Scientist: What stands out at this site is a histidine on a target helix, with small, greasy and charged residues all close by. The target is an AAA+ ATPase domain-containing protein from Bacteria. Its sequence, possibly one domain of the whole, is: MTKILKKYTIIPPELYVKRSADNQLQNIIDEMERPGYVLVARQMGKTNLLFNAKRELENDNRLFVYVDLSNTFEKERECYQNIVDLIIEPNENILRESIPEIISLRQLKLSPHQEYLKSLRIILNELQGDLIIILDEIDALRNCNYSDHIFAQIRSTYFARTNFPVLKKITYVLSGVIEPSDLIKDRNKSPFNIGEKIYLDDLLMRSI

Scientist: The binder is a nanobody, and its starting sequence is: EVQLVESGGGLVQAGGSLRLSCVASGITVEDDFLAWYRQPPGNERDWVATIFDGATDYADSVKGRFTVSRDNAKNTLYLQMNSLEPEDTATYYCWDEFRSIWGQGTLVTVSS

Modelled complex:
Amino acid sequence: MTKILKKYTIIPPELYVKRSADNQLQNIIDEMERPGYVLVARQMGKTNLLFNAKRELENDNRLFVYVDLSNTFEKERECYQNIVDLIIEPNENILRESIPEIISLRQLKLSPHQEYLKSLRIILNELQGDLIIILDEIDALRNCNYSDHIFAQIRSTYFARTNFPVLKKITYVLSGVIEPSDLIKDRNKSPFNIGEKIYLDDLLMRSI
Amino acid sequence: EVQLVESGGGLVQAGGSLRLSCVASGITVEDDFLAWYRQPPGNERDWVATIFDGATDYADSVKGRFTVSRDNAKNTLYLQMNSLEPEDTATYYCWDEFRSIWGQGTLVTVSS
Repeated sequence: MTKILKKYTIIPPELYVKRSADNQLQNIIDEMERPGYVLVARQMGKTNLLFNAKRELENDNRLFVYVDLSNTFEKERECYQNIVDLIIEPNENILRESIPEIISLRQLKLSPHQEYLKSLRIILNELQGDLIIILDEIDALRNCNYSDHIFAQIRSTYFARTNFPVLKKITYVLSGVIEPSDLIKDRNKSPFNIGEKIYLDDLLMRSI
Repeated sequence: EVQLVESGGGLVQAGGSLRLSCVASGITVEDDFLAWYRQPPGNERDWVATIFDGATDYADSVKGRFTVSRDNAKNTLYLQMNSLEPEDTATYYCWDEFRSIWGQGTLVTVSS
């Protein structure tokens, strides 16, 4: 068991052992009602959880996008544009009409928040099915002066569904090695207040 | 019902200062995600400044000259505008990011 785990960075699906965290994450993704967050003291098994969720749950009606936040940006707008680019660039064939609209949108003098939210609405109006955005390495945001704005933006996506029902087609999974209280001063504005913490047990693997 | 009411606009000479106010009702300014926009004559509304939980951000064109702040006791958002230029002439709007609600606007005219 231990020697086999060292052989794999990502455990193959036939050797992967589901944990309660896998079922929690599946339920959050199936419901699309609230964000999930995987916050652990150590990096144990977090990557395998997220990648197993993608390979088992992604289908023609459900697109997963993985965003690694460890490479921080100086400006909030750049962070949002990177997220949008990571949605678009691997999926240009199915998001072809969104590209020129997003380029035009970026020429306007909107706040970073509004530019991002309108970009998501453009994408979701064209996308067939649902979008799951995995924001990994969120503890890197400690080094950014705009981290509270990013978490407020995530929360506002869920509240904006009242005015823009197309936003029901997107949810977030937040992942990192940090407690939510270490990132956000105002817990009433945090997505972690409306989300579900996913409890992660030790990583296991089936015997061959 | 949520309302945002701007005031404090007027005519000012280039280089002068004005302070705009946005009085809110139906929300608590301390807990909200608020912004200032401006609409120059014949143009679209341009973002000016944002405040949330004490964190602020500014459009490059106003950075260093404008300051957004709030008075939680009066439930009021402020925009202090210094070193005004004719290009700052616009109707200024208060905006609620969470609710997508505009105020009615207050006109600022900067003369050369």

Colleague: Both chains are numbered sequentially, so that histidine is target His149. The structures here are computed models, and whether a mutation helps, hurts or leaves binding alone is also a computed judgement, not a measurement. At the start, the binder's Phe52 and Ala55 meet His149, its Trp47 and Tyr37 hold the target loop around Ser111, and its Glu97 reaches Ser111, His113 and Gln114.

Scientist: Begin in CDR1, where the binder's Phe33 packs against target His113 and Ala152. Would swapping the template for the phenylalanine 33 to methionine variant improve our predicted hit?

Colleague: Yes, a predicted improvement, so Met33 joins the template. Met33 still covers His113 but now meets His149 instead of Ala152, while the binder's Phe98 picks up Ala152. A flexible, greasy side chain probably suits this mixed surface.

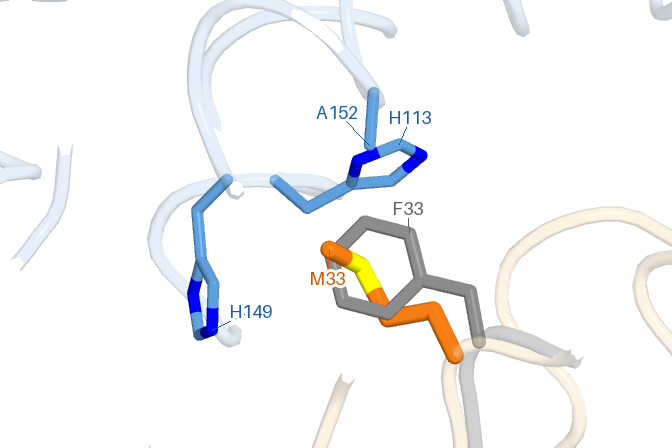
Phenylalanine 33 to methionine, with the old side chain in gray, the new one in orange and target His113, His149 and Ala152 in blue. In every panel, a dashed line is a polar contact in that particular model; the text counts only contacts that most of the models share.

Scientist: Next is a double step. In CDR2, Phe52 lies against target Asp148, His149, Ala152 and Lys189. In CDR3, Glu97 hydrogen-bonds Ser111 and Gln114 and packs against His113. Suppose someone swaps in phenylalanine 52 to arginine with glutamate 97 to aspartate. Would that be an upgrade for predicted binding?

Colleague: No, a severe downgrade is predicted, and the template stays. The model can't place either new side chain with confidence. Losing the aromatic ring, shortening the acid, or both could be to blame; this step can't separate them.

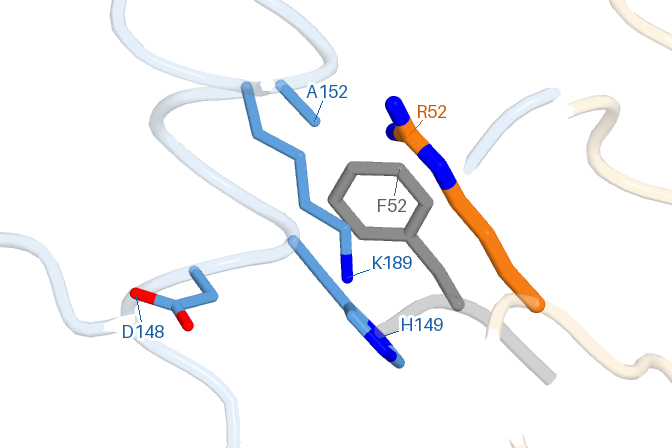
Phenylalanine 52 to arginine, drawn with target Asp148, His149, Ala152 and Lys189.

Scientist: Also in CDR2, Ala55 packs against target His149 and hydrogen-bonds it through its backbone. Does alanine 55 to histidine bring about stronger predicted binding than the template's?

Colleague: No; predicted binding matches the template, which is kept. His55 only grazes Asn145 and His149, and the backbone hydrogen bond is gone. The larger ring seems to gain too little to do more than offset that loss.

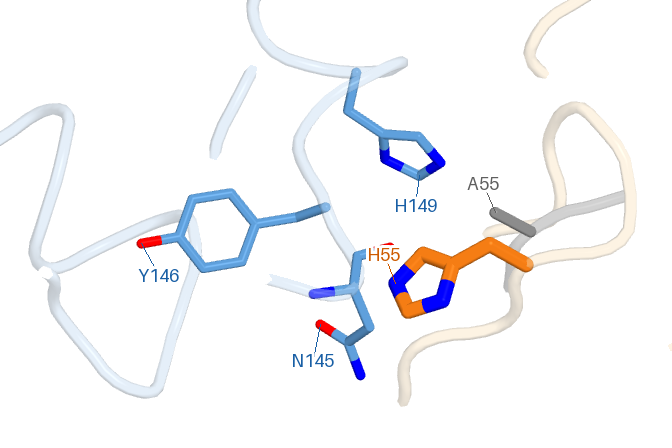
Alanine 55 to histidine, drawn with target Asn145, Tyr146 and His149.

Scientist: In CDR3, Ser100 has no lasting contact with the target. Would swapping the template for the serine 100 to asparagine variant improve our predicted hit?

Colleague: No, a predicted setback, so Ser100 remains. Asn100 finds no lasting contact either. Elsewhere, the binder's Asp31 loses its packing on Lys189, Tyr37 its hydrogen bond to Ser111, and Phe98 its touch on Ala152. Those losses fit the result, but why this mutation would cause them isn't clear.

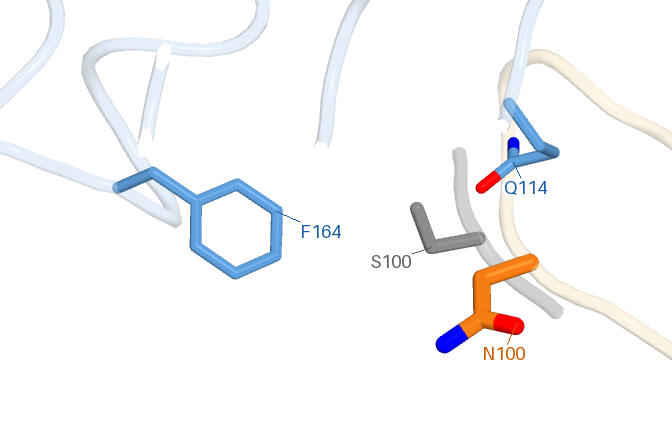
Serine 100 to asparagine, drawn with target Gln114 and Phe164.

Scientist: Now a pair: methionine 33 back to phenylalanine, and aspartate 53 to glycine in CDR2. Met33 touches target His113 and His149, while Asp53 sits near Asp148 and Asp186, negative facing negative. Suppose someone swaps in both. Would that be an upgrade for predicted binding?

Colleague: No, more of a predicted wash, and the template is unchanged. Phe33 covers His113, His149 and Ala152; Gly53 touches nothing lasting, and Asp31 loses its packing on Lys189. Relief from the like charges may offset a cost elsewhere, but the pair hides each share.

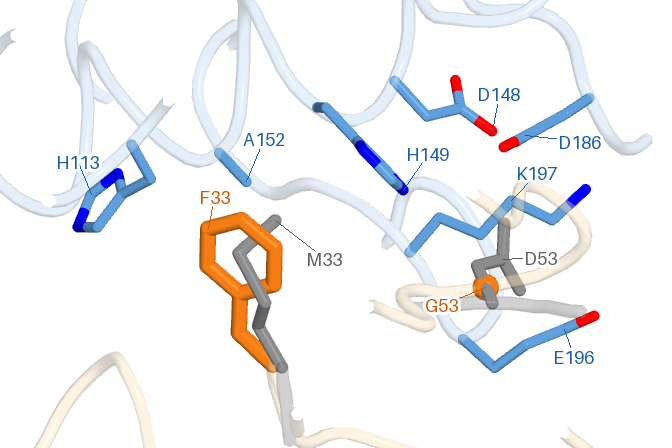
Methionine 33 to phenylalanine and aspartate 53 to glycine, drawn with target residues including His113, Asp148, His149 and Asp186.

Scientist: Back to Phe52, still against target Asp148, His149, Ala152 and Lys189. Does phenylalanine 52 to asparagine bring about stronger predicted binding than the template's?

Colleague: No, binding is predicted to weaken, so Phe52 stays. Asn52 keeps only His149, and the binder's Asp31 loses a salt bridge with Lys189. A small polar side chain likely can't replace the greasy cover of the ring.

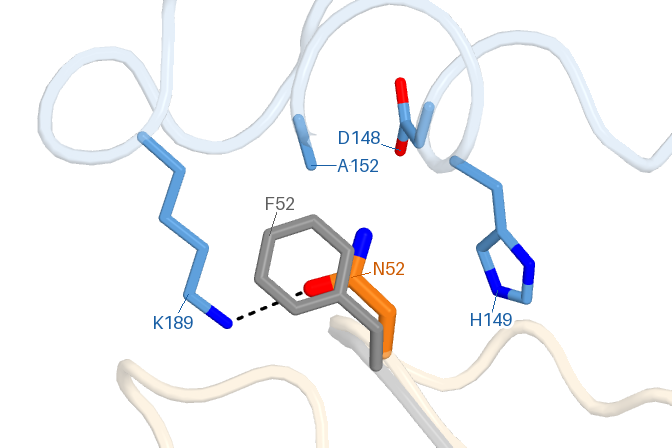
Phenylalanine 52 to asparagine, drawn with target Asp148, His149, Ala152 and Lys189.

Scientist: Ser100 again, still without a lasting target contact. Would swapping the template for the serine 100 to phenylalanine variant improve our predicted hit?

Colleague: Yes, a predicted improvement, and Phe100 joins Met33 in the template. The new ring packs against target Leu117, Ala160 and Phe164. This patch is largely greasy, so an aromatic side chain plausibly gains where a polar one found nothing.

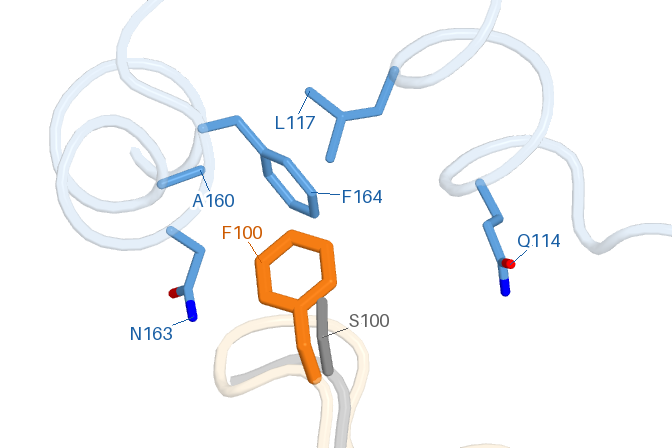
Serine 100 to phenylalanine, drawn with target Gln114, Leu117, Ala160, Asn163 and Phe164.

Scientist: Two CDR3 mutations together: glutamate 97 to aspartate and phenylalanine 100 to methionine. Glu97 hydrogen-bonds target Ser111 and packs against His113; Phe100 covers Leu117, Ala160 and Phe164. Suppose someone swaps in both. Would that be an upgrade for predicted binding?

Colleague: No, a large predicted downgrade, and the template holds. Asp97 bonds Gln114 instead of Ser111 and leaves His113, which the binder's Phe98 also loses. Met100 keeps Ala160 and Phe164 but not Leu117. The shorter acid may reach less well, though the blame can't be divided.

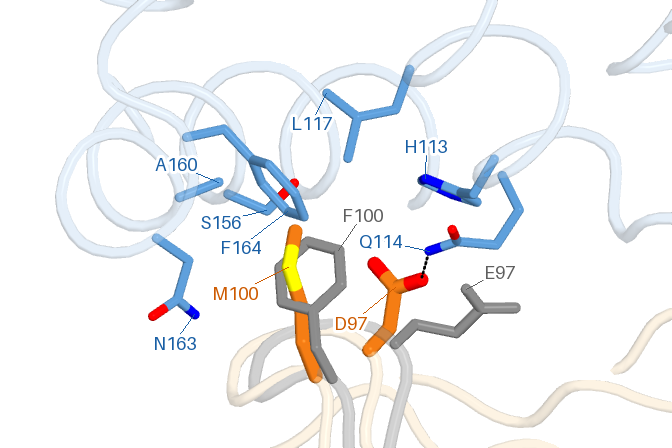
Glutamate 97 to aspartate and phenylalanine 100 to methionine, drawn with target residues including His113, Gln114, Leu117, Ala160 and Phe164.

Scientist: With Phe100 in place, try alanine 55 to histidine again. Ala55 still packs against target His149 and bonds it through its backbone. Does the mutation now bring about stronger predicted binding than the template's?

Colleague: No; predicted binding again matches the template, which keeps Ala55. His55 just brushes Asn145 and His149, while Phe100 also reaches Asn163. As before, the bigger side chain appears tolerated rather than useful.

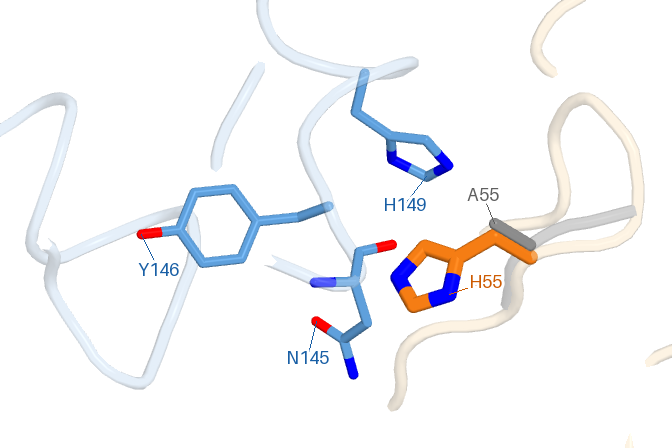
Alanine 55 to histidine in the template carrying Phe100, drawn with target Asn145, Tyr146 and His149.

Scientist: In CDR1, consider aspartate 32 to asparagine with methionine 33 to tyrosine. Asp32 has no lasting target contact; Met33 packs against target His113 and His149. Would swapping the template for this variant improve our predicted hit?

Colleague: No, a predicted setback, and both original residues stay. Asn32 still touches nothing lasting. Tyr33 keeps both histidines and even adds a hydrogen bond to Glu76, while Glu97 gains one to Gln114 and Phe98 loses His113. On balance, the contacts don't explain the drop.

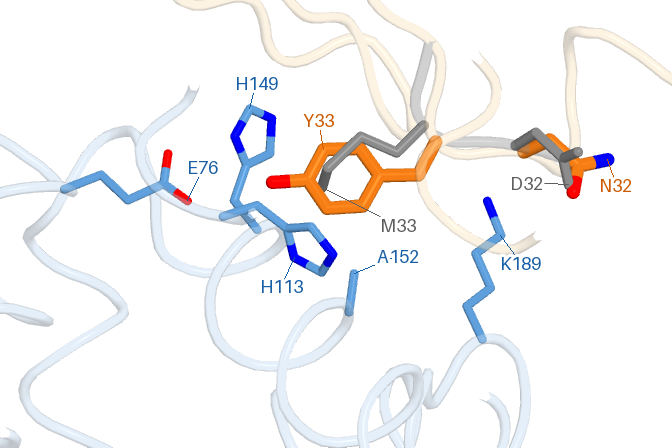
Aspartate 32 to asparagine and methionine 33 to tyrosine, drawn with target Glu76, His113, His149, Ala152 and Lys189.

Scientist: At the far end of CDR2, Asp57 sits near target Glu76, another pairing of negative charges. Suppose someone swaps in aspartate 57 to glutamine. Would that be an upgrade for predicted binding?

Colleague: No, a predicted downgrade, so Asp57 stays. Gln57 lightly touches Glu76, Asn145, Tyr146 and His149, and Phe100 gains Asn163. Removing the like charge looks sensible on paper, yet it doesn't pay here, and the contacts don't say why.

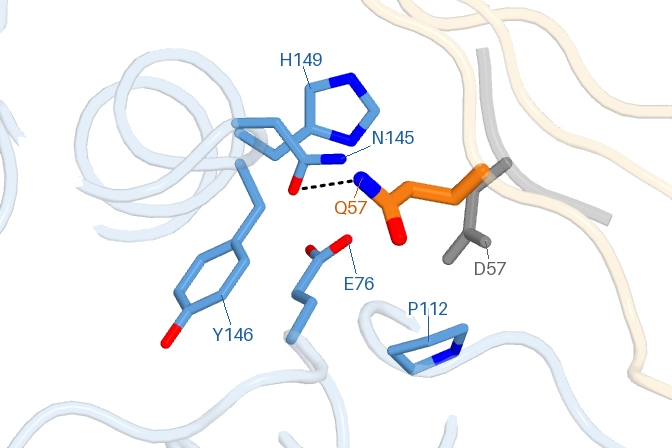
Aspartate 57 to glutamine, drawn with target Glu76, Pro112, Asn145, Tyr146 and His149.

Scientist: Another CDR2 pair: phenylalanine 52 to leucine and aspartate 53 to serine. Phe52 covers target Asp148, His149, Ala152 and Lys189; Asp53 sits near Asp148, negative beside negative. Does this pair bring about stronger predicted binding than the template's?

Colleague: Yes, stronger binding is predicted, and both mutations enter the template. Leu52 keeps His149 and Lys189, Ser53 hydrogen-bonds and packs against Asp186, and Phe100 adds Asn163. Swapping a repelling charge for a small polar group may help, but the two mutations aren't separated.

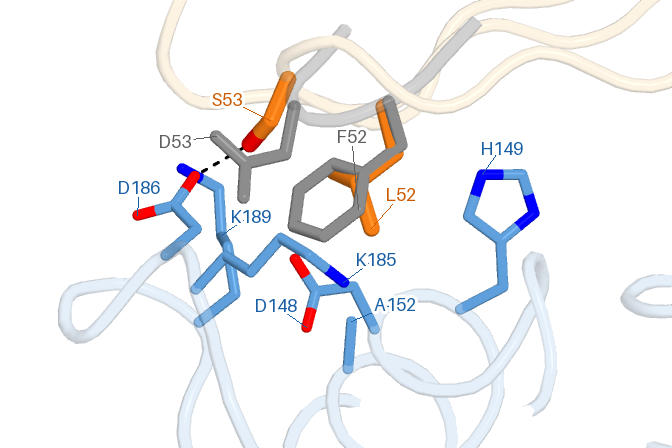
Phenylalanine 52 to leucine and aspartate 53 to serine, drawn with target Asp148, His149, Ala152, Lys185, Asp186 and Lys189.

Scientist: Ser53 now bonds target Asp186. Would swapping the template for the serine 53 to isoleucine variant improve our predicted hit?

Colleague: No, a predicted setback, and Ser53 is kept. The whole pose shifts: Ile53 packs against Arg155, Ser156 and Phe159 and bonds Ser156 through its backbone. Asp46 gains a salt bridge with Lys109, and Thr50 and Leu52 reach His113, but Met33 loses both histidines and Asp31 its backbone bond to Lys189. A greasy side chain probably sits poorly beside Asp186.

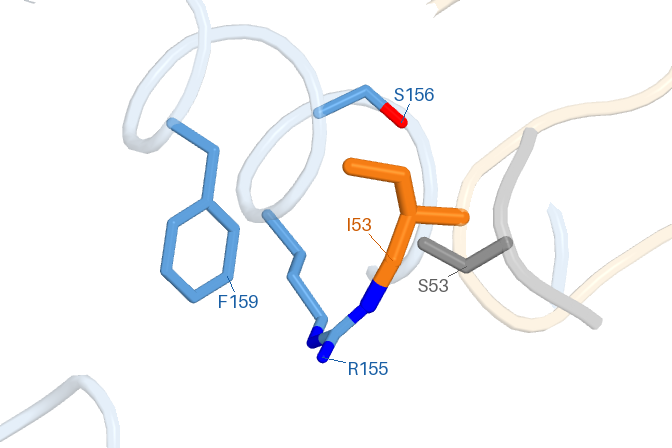
Serine 53 to isoleucine, with the old binder laid onto the new pose, drawn with target Arg155, Ser156 and Phe159.

Scientist: Ala55 still makes its backbone hydrogen bond to target His149. Suppose someone swaps in alanine 55 to serine. Would that be an upgrade for predicted binding?

Colleague: No, more of a predicted wash, so Ala55 remains. Ser55 keeps the backbone bond and adds another hydrogen bond to His149. The extra polar contact seems to earn little.

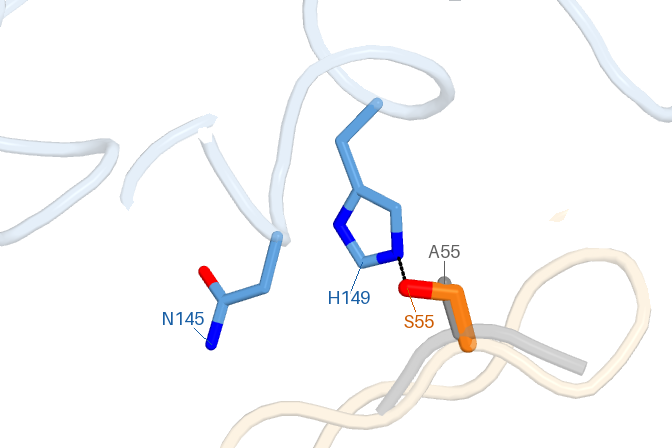
Alanine 55 to serine, drawn with target Asn145 and His149.

Scientist: Now aspartate 57 to proline with glutamate 97 to aspartate. Asp57 sits near target Glu76; Glu97 bonds Ser111 and packs against His113. Does this pair bring about stronger predicted binding than the template's?

Colleague: No, binding is predicted to weaken greatly, and the template stands. Neither new residue is placed confidently. Rigid proline and the shorter acid are both suspects, and nothing here isolates either.

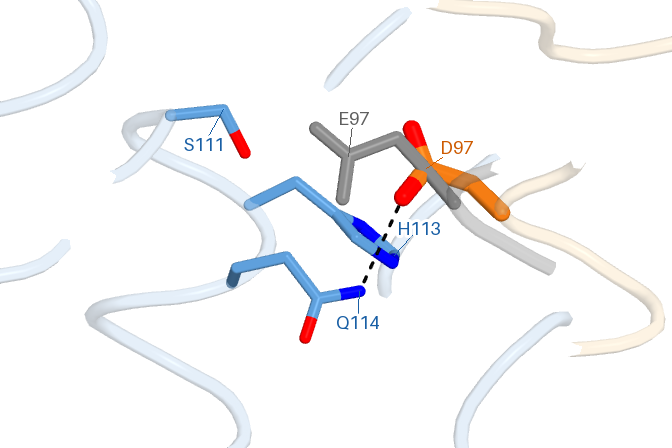
Glutamate 97 to aspartate, drawn with target Ser111, His113 and Gln114.

Scientist: Leu52 packs against target His149 and Lys189. Would swapping the template for the leucine 52 to glutamate variant improve our predicted hit?

Colleague: No, a predicted setback, so Leu52 stays. Glu52 packs only against Ala152, which Phe98 also reaches, and Tyr37 loses a hydrogen bond to Gln114. Despite Lys189 nearby, no salt bridge forms in the model; a charged side chain probably gives up greasy cover for nothing.

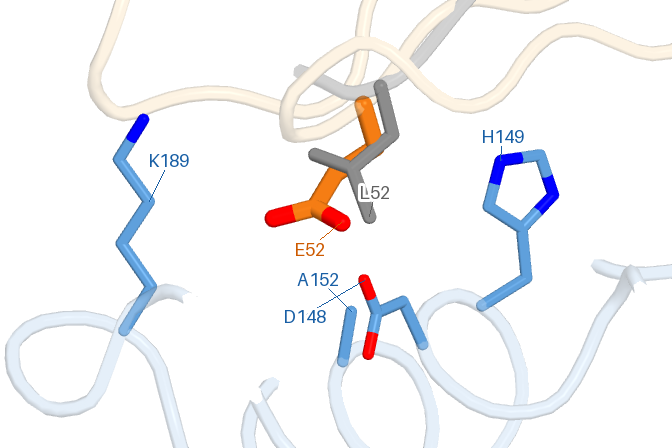
Leucine 52 to glutamate, drawn with target Asp148, His149, Ala152 and Lys189.

Scientist: Finally, threonine 28 to asparagine in CDR1 with leucine 52 back to phenylalanine. Thr28 has no lasting target contact; Leu52 covers target His149 and Lys189. Suppose someone swaps in both. Would that be an upgrade for predicted binding?

Colleague: No, more of a predicted wash, and the template is unchanged. Asn28 touches nothing lasting. Phe52 regains Asp148 and Ala152 alongside His149 and Lys189, and Phe98 reaches Ala152, but Ser53 trades Asp186 for Asp148 and Asp31 loses its backbone bond to Lys189. Gains and losses may simply cancel.

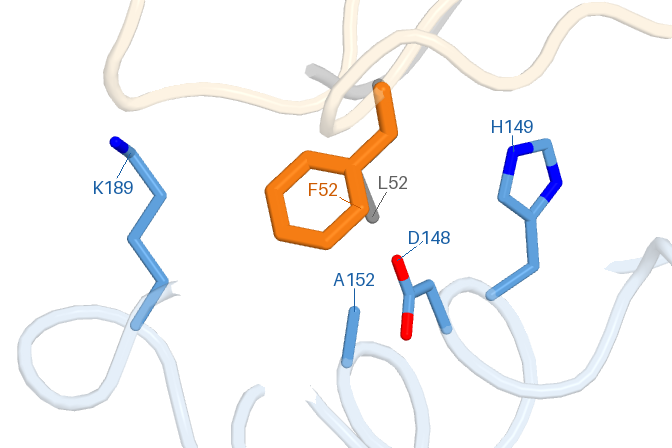
Leucine 52 to phenylalanine, drawn with target Asp148, His149, Ala152 and Lys189.

Scientist: So which design finishes as the best?

Colleague: The one with Met33, Leu52, Ser53 and Phe100. It is predicted to be far better than the start, with a confidently modelled interface. Its sequence is: EVQLVESGGGLVQAGGSLRLSCVASGITVEDDMLAWYRQPPGNERDWVATILSGATDYADSVKGRFTVSRDNAKNTLYLQMNSLEPEDTATYYCWDEFRFIWGQGTLVTVSS

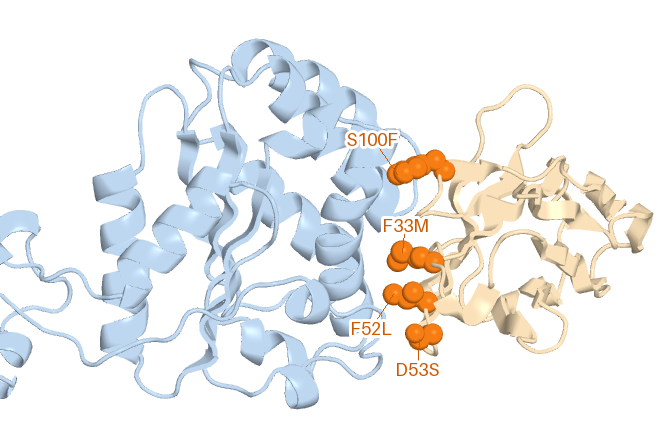
The whole final complex, with the target in pale blue, the binder in pale orange and the side chains that differ from the start as orange spheres.

Scientist: What does this target want from a binder?

Colleague: At 33, the predictions favor methionine against His113 and His149. It beats phenylalanine in the one direct comparison, and tyrosine fell only alongside Asn32. At 52, they favor a greasy side chain over His149 and Lys189: leucine and phenylalanine look about equal, while asparagine and glutamate both cost binding.

Scientist: And next door, at 53 and 55?

Colleague: At 53, small and polar looks best beside Asp186. Isoleucine is worse; aspartate's like charge is a plausible fault, but it was replaced only together with Phe52. Position 55 is forgiving: alanine, serine and histidine come out level.

Scientist: What about 57 and CDR3?

Colleague: Keep Asp57, since glutamine is worse for reasons the contacts don't show. At 100, favor phenylalanine for the pocket of Leu117, Ala160 and Phe164; serine and asparagine find no hold there. Keep Glu97 too: every variant with aspartate there falls badly, though always with a second mutation. Tyr37 and Trp47 anchor the loop from Lys109 to Pro112 in the final model, but neither was varied, so their importance is inferred from contacts alone.

Scientist: And the things to avoid?

Colleague: The predictions disfavor polar or charged side chains at 52, a bulky greasy one at 53, and a polar one at 100. They also warn against judging a mutation by its new contacts alone: Tyr33 and Gln57 both gain some, and their variants are still predicted to bind less well.